Client: The target is a bacterial type II toxin-antitoxin system RelE/ParE family toxin.

Target sequence: MKKITVKFYRSETGKEPVKEWLLELSKDDKKVVGVDIKTVEFGWPIGMPVCKPLGSGLYEVRSSLQSNRIARVIFCIEGSEMILLHGFIKKTQKTPQEDLEMAKKRYRRIKNG

Starting minibinder: MSERFREMYRRLAERLGMSEEERRRVVEENKRNPSFNFGSFTIVTVLYKGRVLHVFLWDDGSMDVVERKR

Modelled complex:
């Protein structure tokens, strides 16, 4: 009966970047991304196609959107929490280095703070 | 359990044709499932007859039910 619970990363200034990113999405995109996040939360551990391990304790939720866009939400597991670190939409299959570095930065803050 | 979630289960039961007894059982089996508030909407995951249903509760009071197969 083990389960994890999704949470937004919160910065030192109180900002929650993934929550802000989600609010900017269209209603249709919110539905797809939200379902995929909940699918990973409910079914953890789970793999492709919805969840891809990125190494170093990081994972991404992958959501196929209209017009061949892929939304990606990078997260870590801390205790029983699925902490959403960084969200972005890009057409490339490989996770861009700058998005991975942003997530790593936030992950280090969770581990050190 | 909040009135918002009680109303959600009532509307779900009506949509899916649940009896009162079935509705109460579904509530008991699912009331501990996590919900998550994404800001402008909340998602509640409901298990029903082996199906996994993701119920969206929007700020305007509307409700969508999404079933993920696979």

Consultant: All structures and binding effects here are computed predictions that only experiments could confirm.

Client: How does Ile43Arg, in the binder's first strand, compare with the start?

Consultant: It ranks far lower, so the starting design remains our reference. Ile43 rests against Gly34 and Lys38 in a target helix, whereas the arginine variant has no reliably predicted pose. A long, positive side chain probably fits poorly so close to the helix and its lysine.

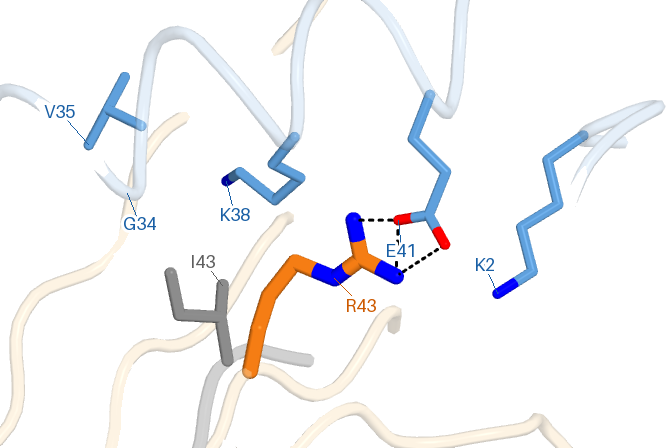
Binder mutation Ile43Arg, with the old side chain gray, the new one orange, and target residues including Gly34, Val35 and Lys38 blue. Dashes in these pictures mark polar contacts in a single prediction; the text counts only contacts that most of the models share.

Client: What about Gly39Met, in the loop before that strand?

Consultant: That ranks lower. Gly39 only grazes the target's Lys19 and Leu23, yet with methionine the binder cannot be placed with confidence. The loop may need glycine's small size or backbone freedom.

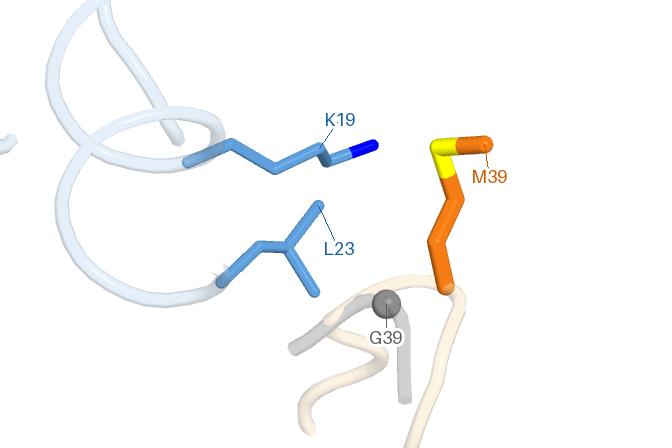
Gly39Met beside target Lys19 and Leu23.

Client: And Phe36Trp/Phe56Gln, in the loop and second strand?

Consultant: The ranking is about the same, and the reference stays. Trp36 keeps phenylalanine's contacts with target Val6 and Phe8, leaves Lys7, and reaches Leu22, Ile37, Lys38 and Leu84. Gln56 still lies against target Lys31 and Val35, adding a hydrogen bond to the Lys31 backbone. The mutations could each be neutral or could offset one another.

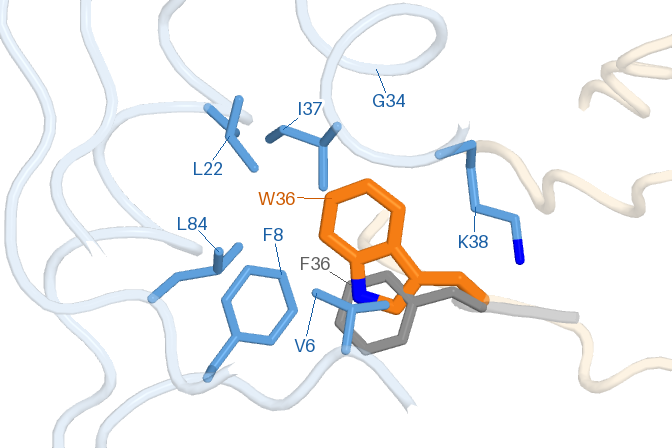
Phe36Trp among target residues including Val6, Phe8, Leu22 and Ile37.

Client: Does Arg32Lys matter?

Consultant: It ranks about level with the reference. Either side chain at this loop position is positive and only brushes the target's Lys3, so the interface scarcely changes.

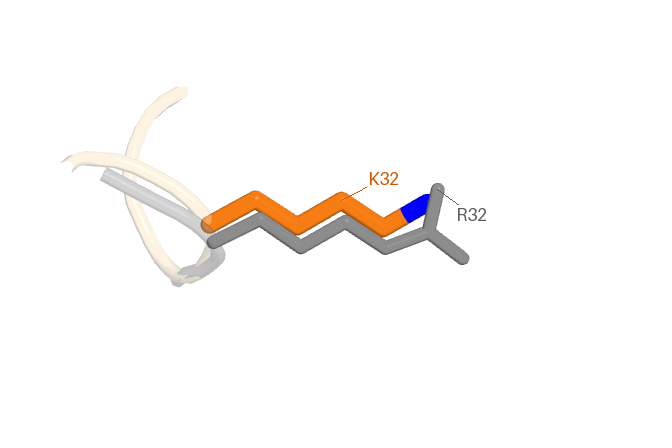
Arg32Lys, with no target residue near enough to be drawn.

Client: How about Val52Ile, in the second strand?

Consultant: The rank is essentially unchanged. Both branched, hydrophobic side chains sit against the target's Phe42, and the extra carbon apparently adds little.

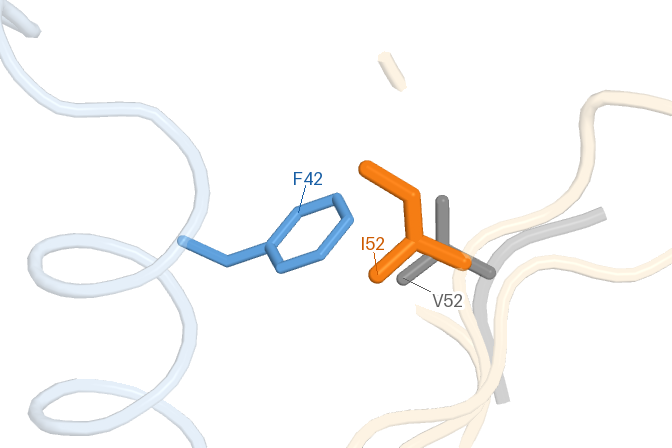
Val52Ile next to target Phe42.

Client: What happens with Phe36Thr?

Consultant: This variant ranks far higher and becomes the reference. Threonine gives up target Lys7 but keeps Val6 and Phe8, and it both touches and hydrogen-bonds to Lys38. The binder's His54 also gains a hydrogen bond to target Thr39. Threonine plausibly suits this mixed surface by offering a methyl group to the hydrophobic residues and a hydroxyl to the lysine.

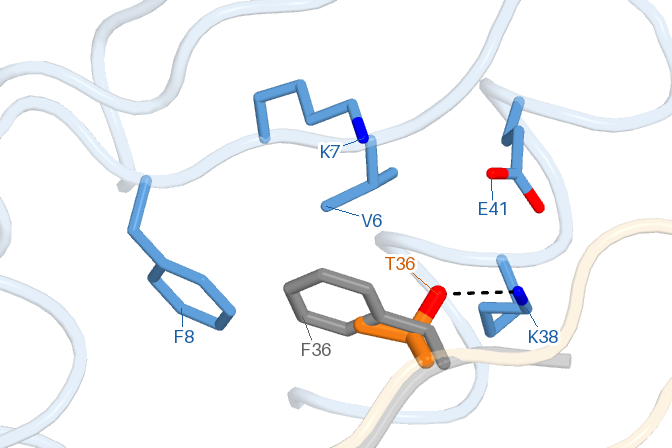
Phe36Thr with target Val6, Lys7, Phe8, Lys38 and Glu41.

Client: And Arg68Ser, near the binder's C terminus?

Consultant: It ranks about the same and is not kept. In the reference, Arg68 hardly reaches target Thr39. Serine hydrogen-bonds to it, but that brings no evident net gain.

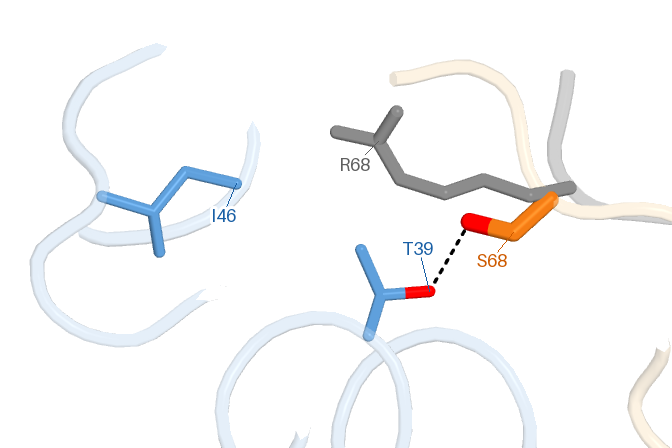
Arg68Ser near target Thr39 and Ile46.

Client: What does Ile43Trp do?

Consultant: It ranks much lower. Tryptophan meets target Gly34 and Lys38 just as isoleucine does, and some contacts appear elsewhere. However, the binder's Thr36 and Phe38 lose their packing against target Lys38, and Phe38 also loses Ile37. The large ring seems to push the neighboring loop off the helix.

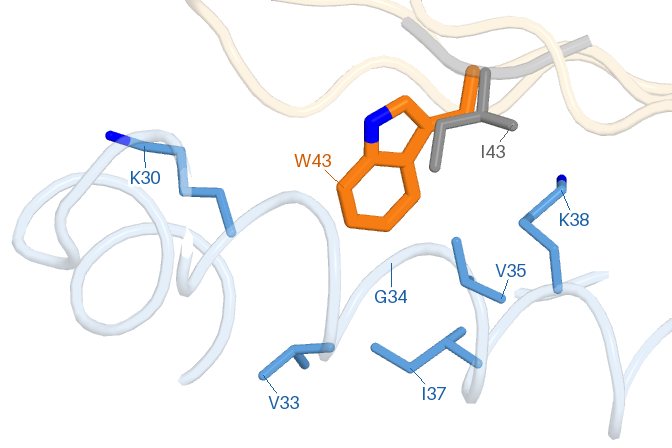
Ile43Trp beside target residues including Gly34, Ile37 and Lys38.

Client: And Ile43Tyr/Thr45Asp, both in the first strand?

Consultant: The pair ranks lower. Tyr43 touches target Val35 and Lys38 instead of Gly34 and Lys38, while Asp45 loses threonine's contact with Phe42. Binder Val52 also leaves Phe42, and binder Thr36 leaves target Val6 and Phe8. Bulk at 43 or a charge beside a hydrophobic ring could each be responsible.

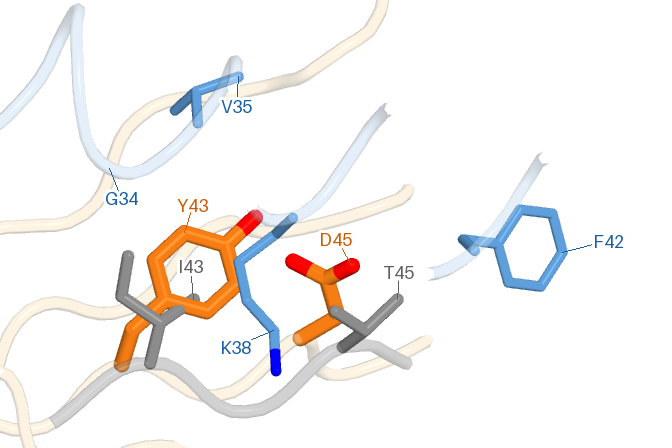
Ile43Tyr/Thr45Asp with target Gly34, Val35, Lys38 and Phe42.

Client: How does Asn37Lys/Trp58Glu fare?

Consultant: Lower than the reference. Loop position 37 has only glancing contact either way. In the second strand, Trp58 lies across target Lys27, Lys30 and Lys31, whereas glutamate only forms a salt bridge with Lys27. Binder Asp64 also loses its packing against Lys31. Covering the lysines' hydrocarbon stems may be worth more than pairing a charge, though Lys37 could share the blame.

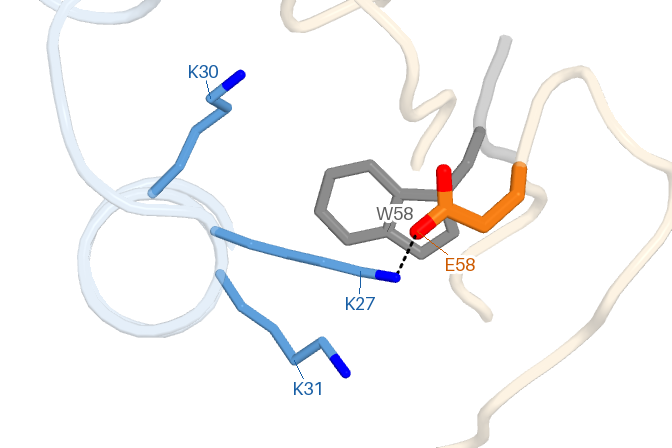
Trp58Glu facing target Lys27, Lys30 and Lys31.

Client: What about Pro34Gln, in the loop?

Consultant: There is no real change in rank, so proline stays. Glutamine preserves the backbone hydrogen bond to target Lys38, trades contact with Glu41 for Lys3 and Thr5, and hydrogen-bonds to Thr5 and the Ile4 backbone. Those bonds may merely replace ones made with water.

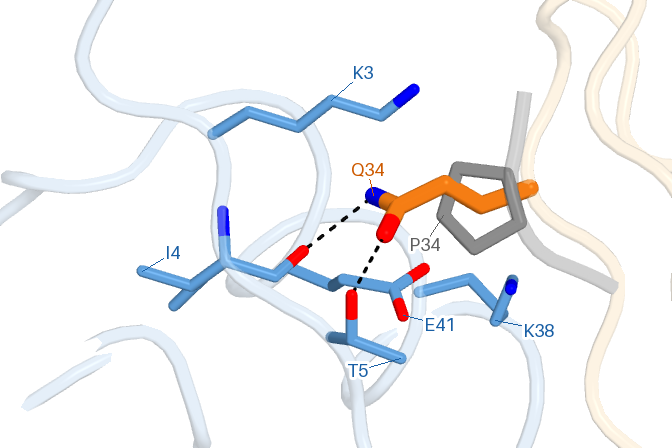
Pro34Gln with target Lys3, Ile4, Thr5, Lys38 and Glu41.

Client: And Ser40Tyr, at the end of that loop?

Consultant: This one ranks lower. Serine just skims target Leu23 and Lys30. Tyrosine settles against Leu23, but the binder's Phe38 loses target Ile37 and Lys38, suggesting that the ring disturbs more useful packing nearby.

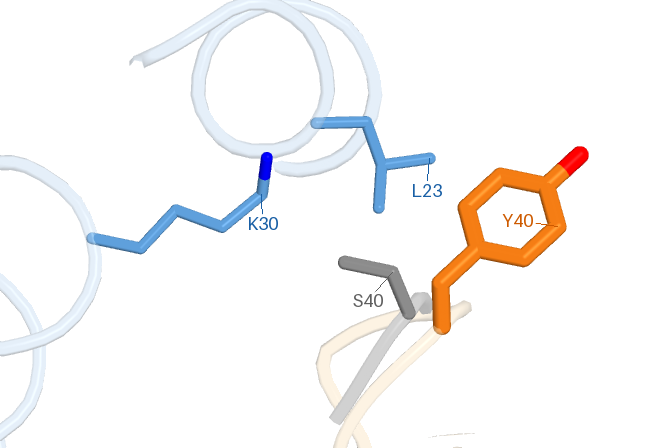
Ser40Tyr beside target Leu23 and Lys30.

Client: What comes of Ser40Asp/Arg68Glu?

Consultant: It ranks higher, and both mutations enter the reference. Asp40 rests on target Leu23 and forms a salt bridge with Lys30. Glu68 contacts and hydrogen-bonds to target Thr39, while binder His54 loses its own bond there. Both positions go from marginal to definite contact, and acidic groups plausibly suit this lysine-rich face, but this variant cannot divide the credit.

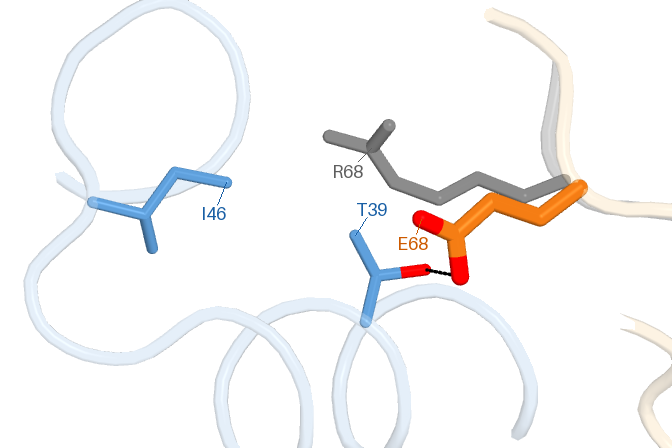
Arg68Glu near target Thr39 and Ile46.

Client: Then how about Glu68His?

Consultant: Histidine ranks lower. It still touches target Thr39 but loses the hydrogen bond, and the comparison shows that glutamate is preferred. Since serine also bonds to Thr39 without improving on arginine, the negative charge or longer reach may matter as well.

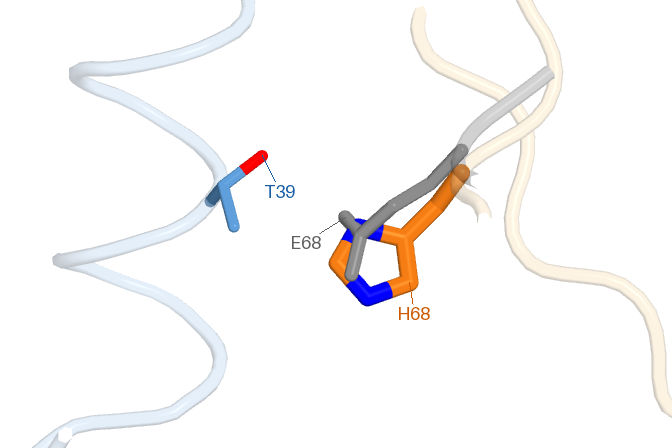
Glu68His next to target Thr39.

Client: What does Phe56Trp give?

Consultant: A far lower rank. Tryptophan adds target Lys30 and Gly34 to phenylalanine's contacts with Lys31 and Val35, while binder Glu68 loses its hydrogen bond to Thr39. The bigger ring may crowd the helix and shift the binder's sheet.

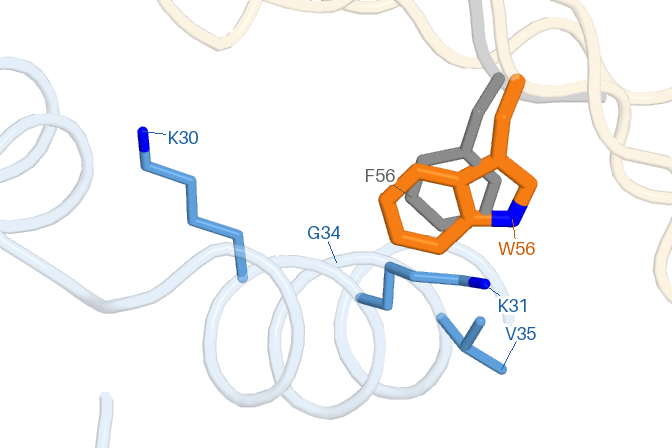
Phe56Trp with target Lys30, Lys31, Gly34 and Val35.

Client: And Asp40Tyr/Phe56Trp together?

Consultant: They also rank far lower. No dependable pose is predicted, so the new contacts are unknown. Tyrosine removes the charge that pairs with target Lys30, and Trp56 causes a large drop even alone.

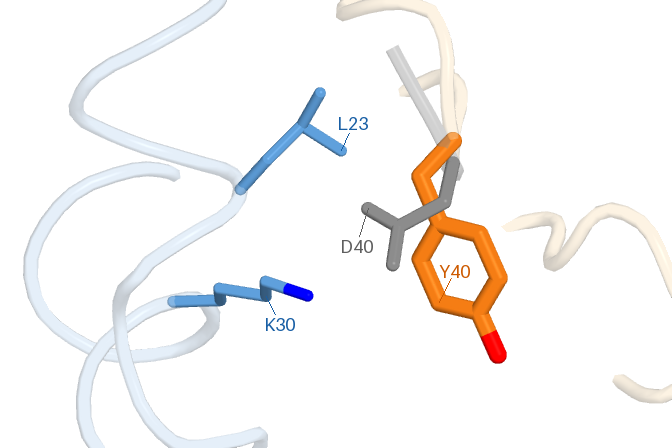
Asp40Tyr near target Leu23 and Lys30, with the variant laid onto the earlier design's pose.

Client: How does Asp40Glu/Val52Ala compare?

Consultant: It comes out lower. Glu40 retains target Leu23 and the Lys30 salt bridge, and Ala52 still touches Phe42. Elsewhere, binder Phe38 loses target Lys38, and binder Glu68 loses its bond to Thr39. The longer acid may displace the loop, or alanine may cover Phe42 too thinly; the two effects cannot be separated.

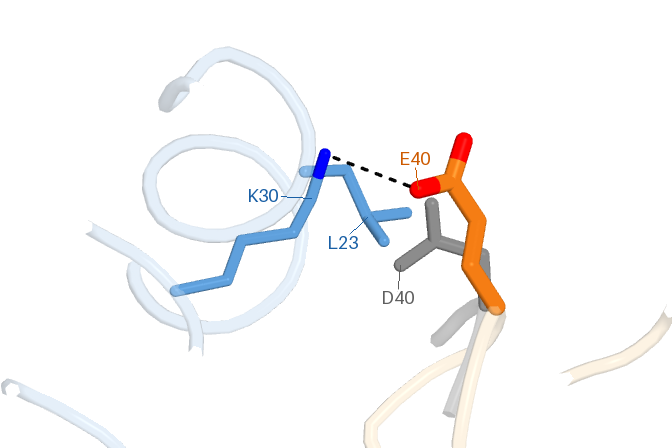
Asp40Glu beside target Leu23 and Lys30.

Client: What about Asn37Met/Phe41Tyr?

Consultant: That variant ranks lower. In the reference, Asn37 makes a backbone hydrogen bond to target Lys19, whereas methionine only brushes Phe8 and Lys19. In the first strand, Tyr41 lies against target Lys30 as phenylalanine does. Binder Phe56 gains target Gly34, but binder Phe38 loses Lys38. A less well seated loop is one possible explanation, and either mutation could cause it.

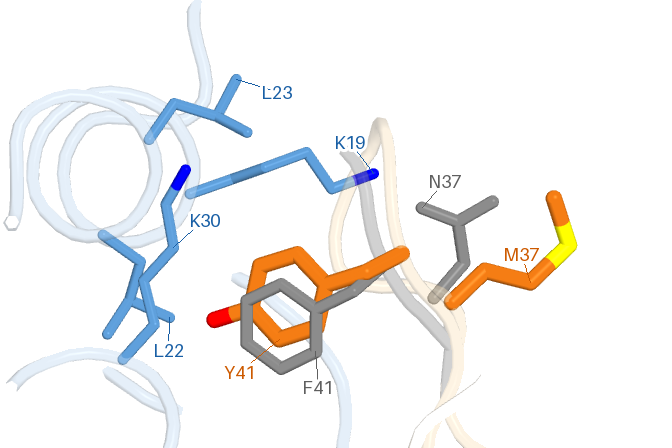
Asn37Met/Phe41Tyr with target Lys19, Leu22, Leu23 and Lys30.

Client: And Phe56Val?

Consultant: Valine ranks higher and is carried forward. It only grazes target Lys31 and Val35, which phenylalanine contacts fully. Yet the binder's Phe38 and Phe41 now reach target Gly34, and its Asp40 adds packing against Lys30. Removing bulk seems to let the rest of the binder settle closer to the helix.

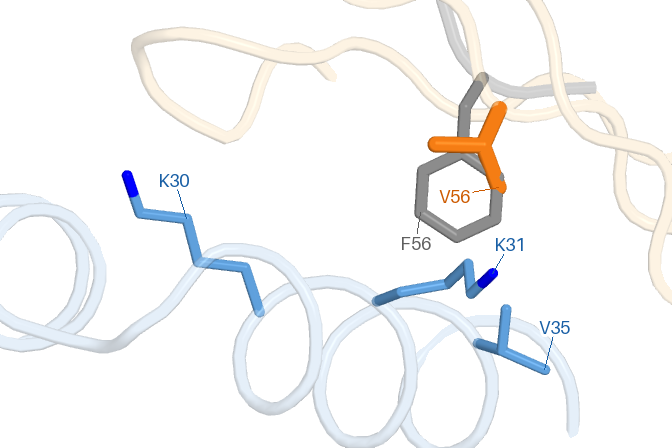
Phe56Val near target Lys30, Lys31 and Val35.

Client: Which design is best overall?

Consultant: The one carrying Phe36Thr/Ser40Asp/Phe56Val/Arg68Glu. It ranks far higher than the start, and its interface is predicted with confidence.

Final sequence: MSERFREMYRRLAERLGMSEEERRRVVEENKRNPSTNFGDFTIVTVLYKGRVLHVVLWDDGSMDVVEEKR

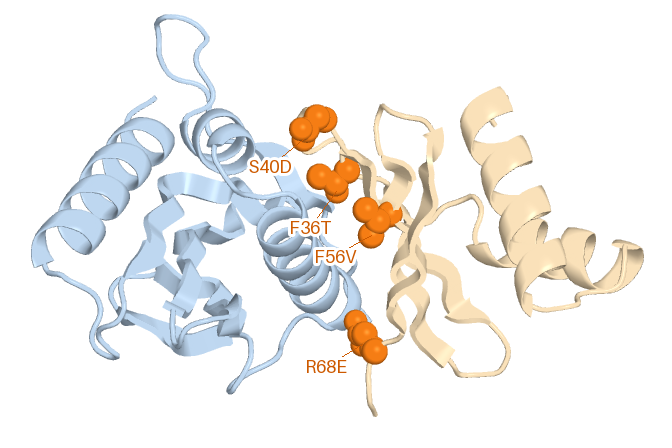
The whole final complex, with the target pale blue, the binder pale orange, and side chains that differ from the start as orange spheres.

Client: So what does this target want from a binder?

Consultant: The predictions favor a close fit along the target's lysine-rich helical surface from Lys27 to Phe42. In the binder's loop, they favor a small hydroxyl-bearing residue, Thr36, between target Val6, Phe8 and Lys38, along with glycine at 39 and a short acid at 40 facing target Lys30. The binder's aromatic Phe38 spans target Phe8, Leu22, Gly34, Ile37 and Lys38, and several lower-ranked variants lose its Lys38 contact. The backbones of binder Pro34 and Asn37 bond to target Lys38 and Lys19, respectively.

On the binder's strands, the predictions favor compact hydrophobic residues, Ile43 and Val56, opposite the helix. The best design also keeps Phe41 against target Lys30 and Gly34, Trp58 across the lysine stems, and Thr45 and Val52 against target Phe42, with isoleucine tolerated at 52. Binder Asp64 pairs with target Lys31, while binder His54 and Glu68 hydrogen-bond to target Thr39.

They disfavor arginine or tryptophan at binder position 43, tryptophan at 56, methionine at 39, tyrosine at 40 and histidine in place of Glu68. Evidence against acids at 45 and 58 is less certain, because those come paired with other mutations. Extra contacts at one position do not reliably improve predicted binding, so judge each side chain by how well the rest of the interface stays seated.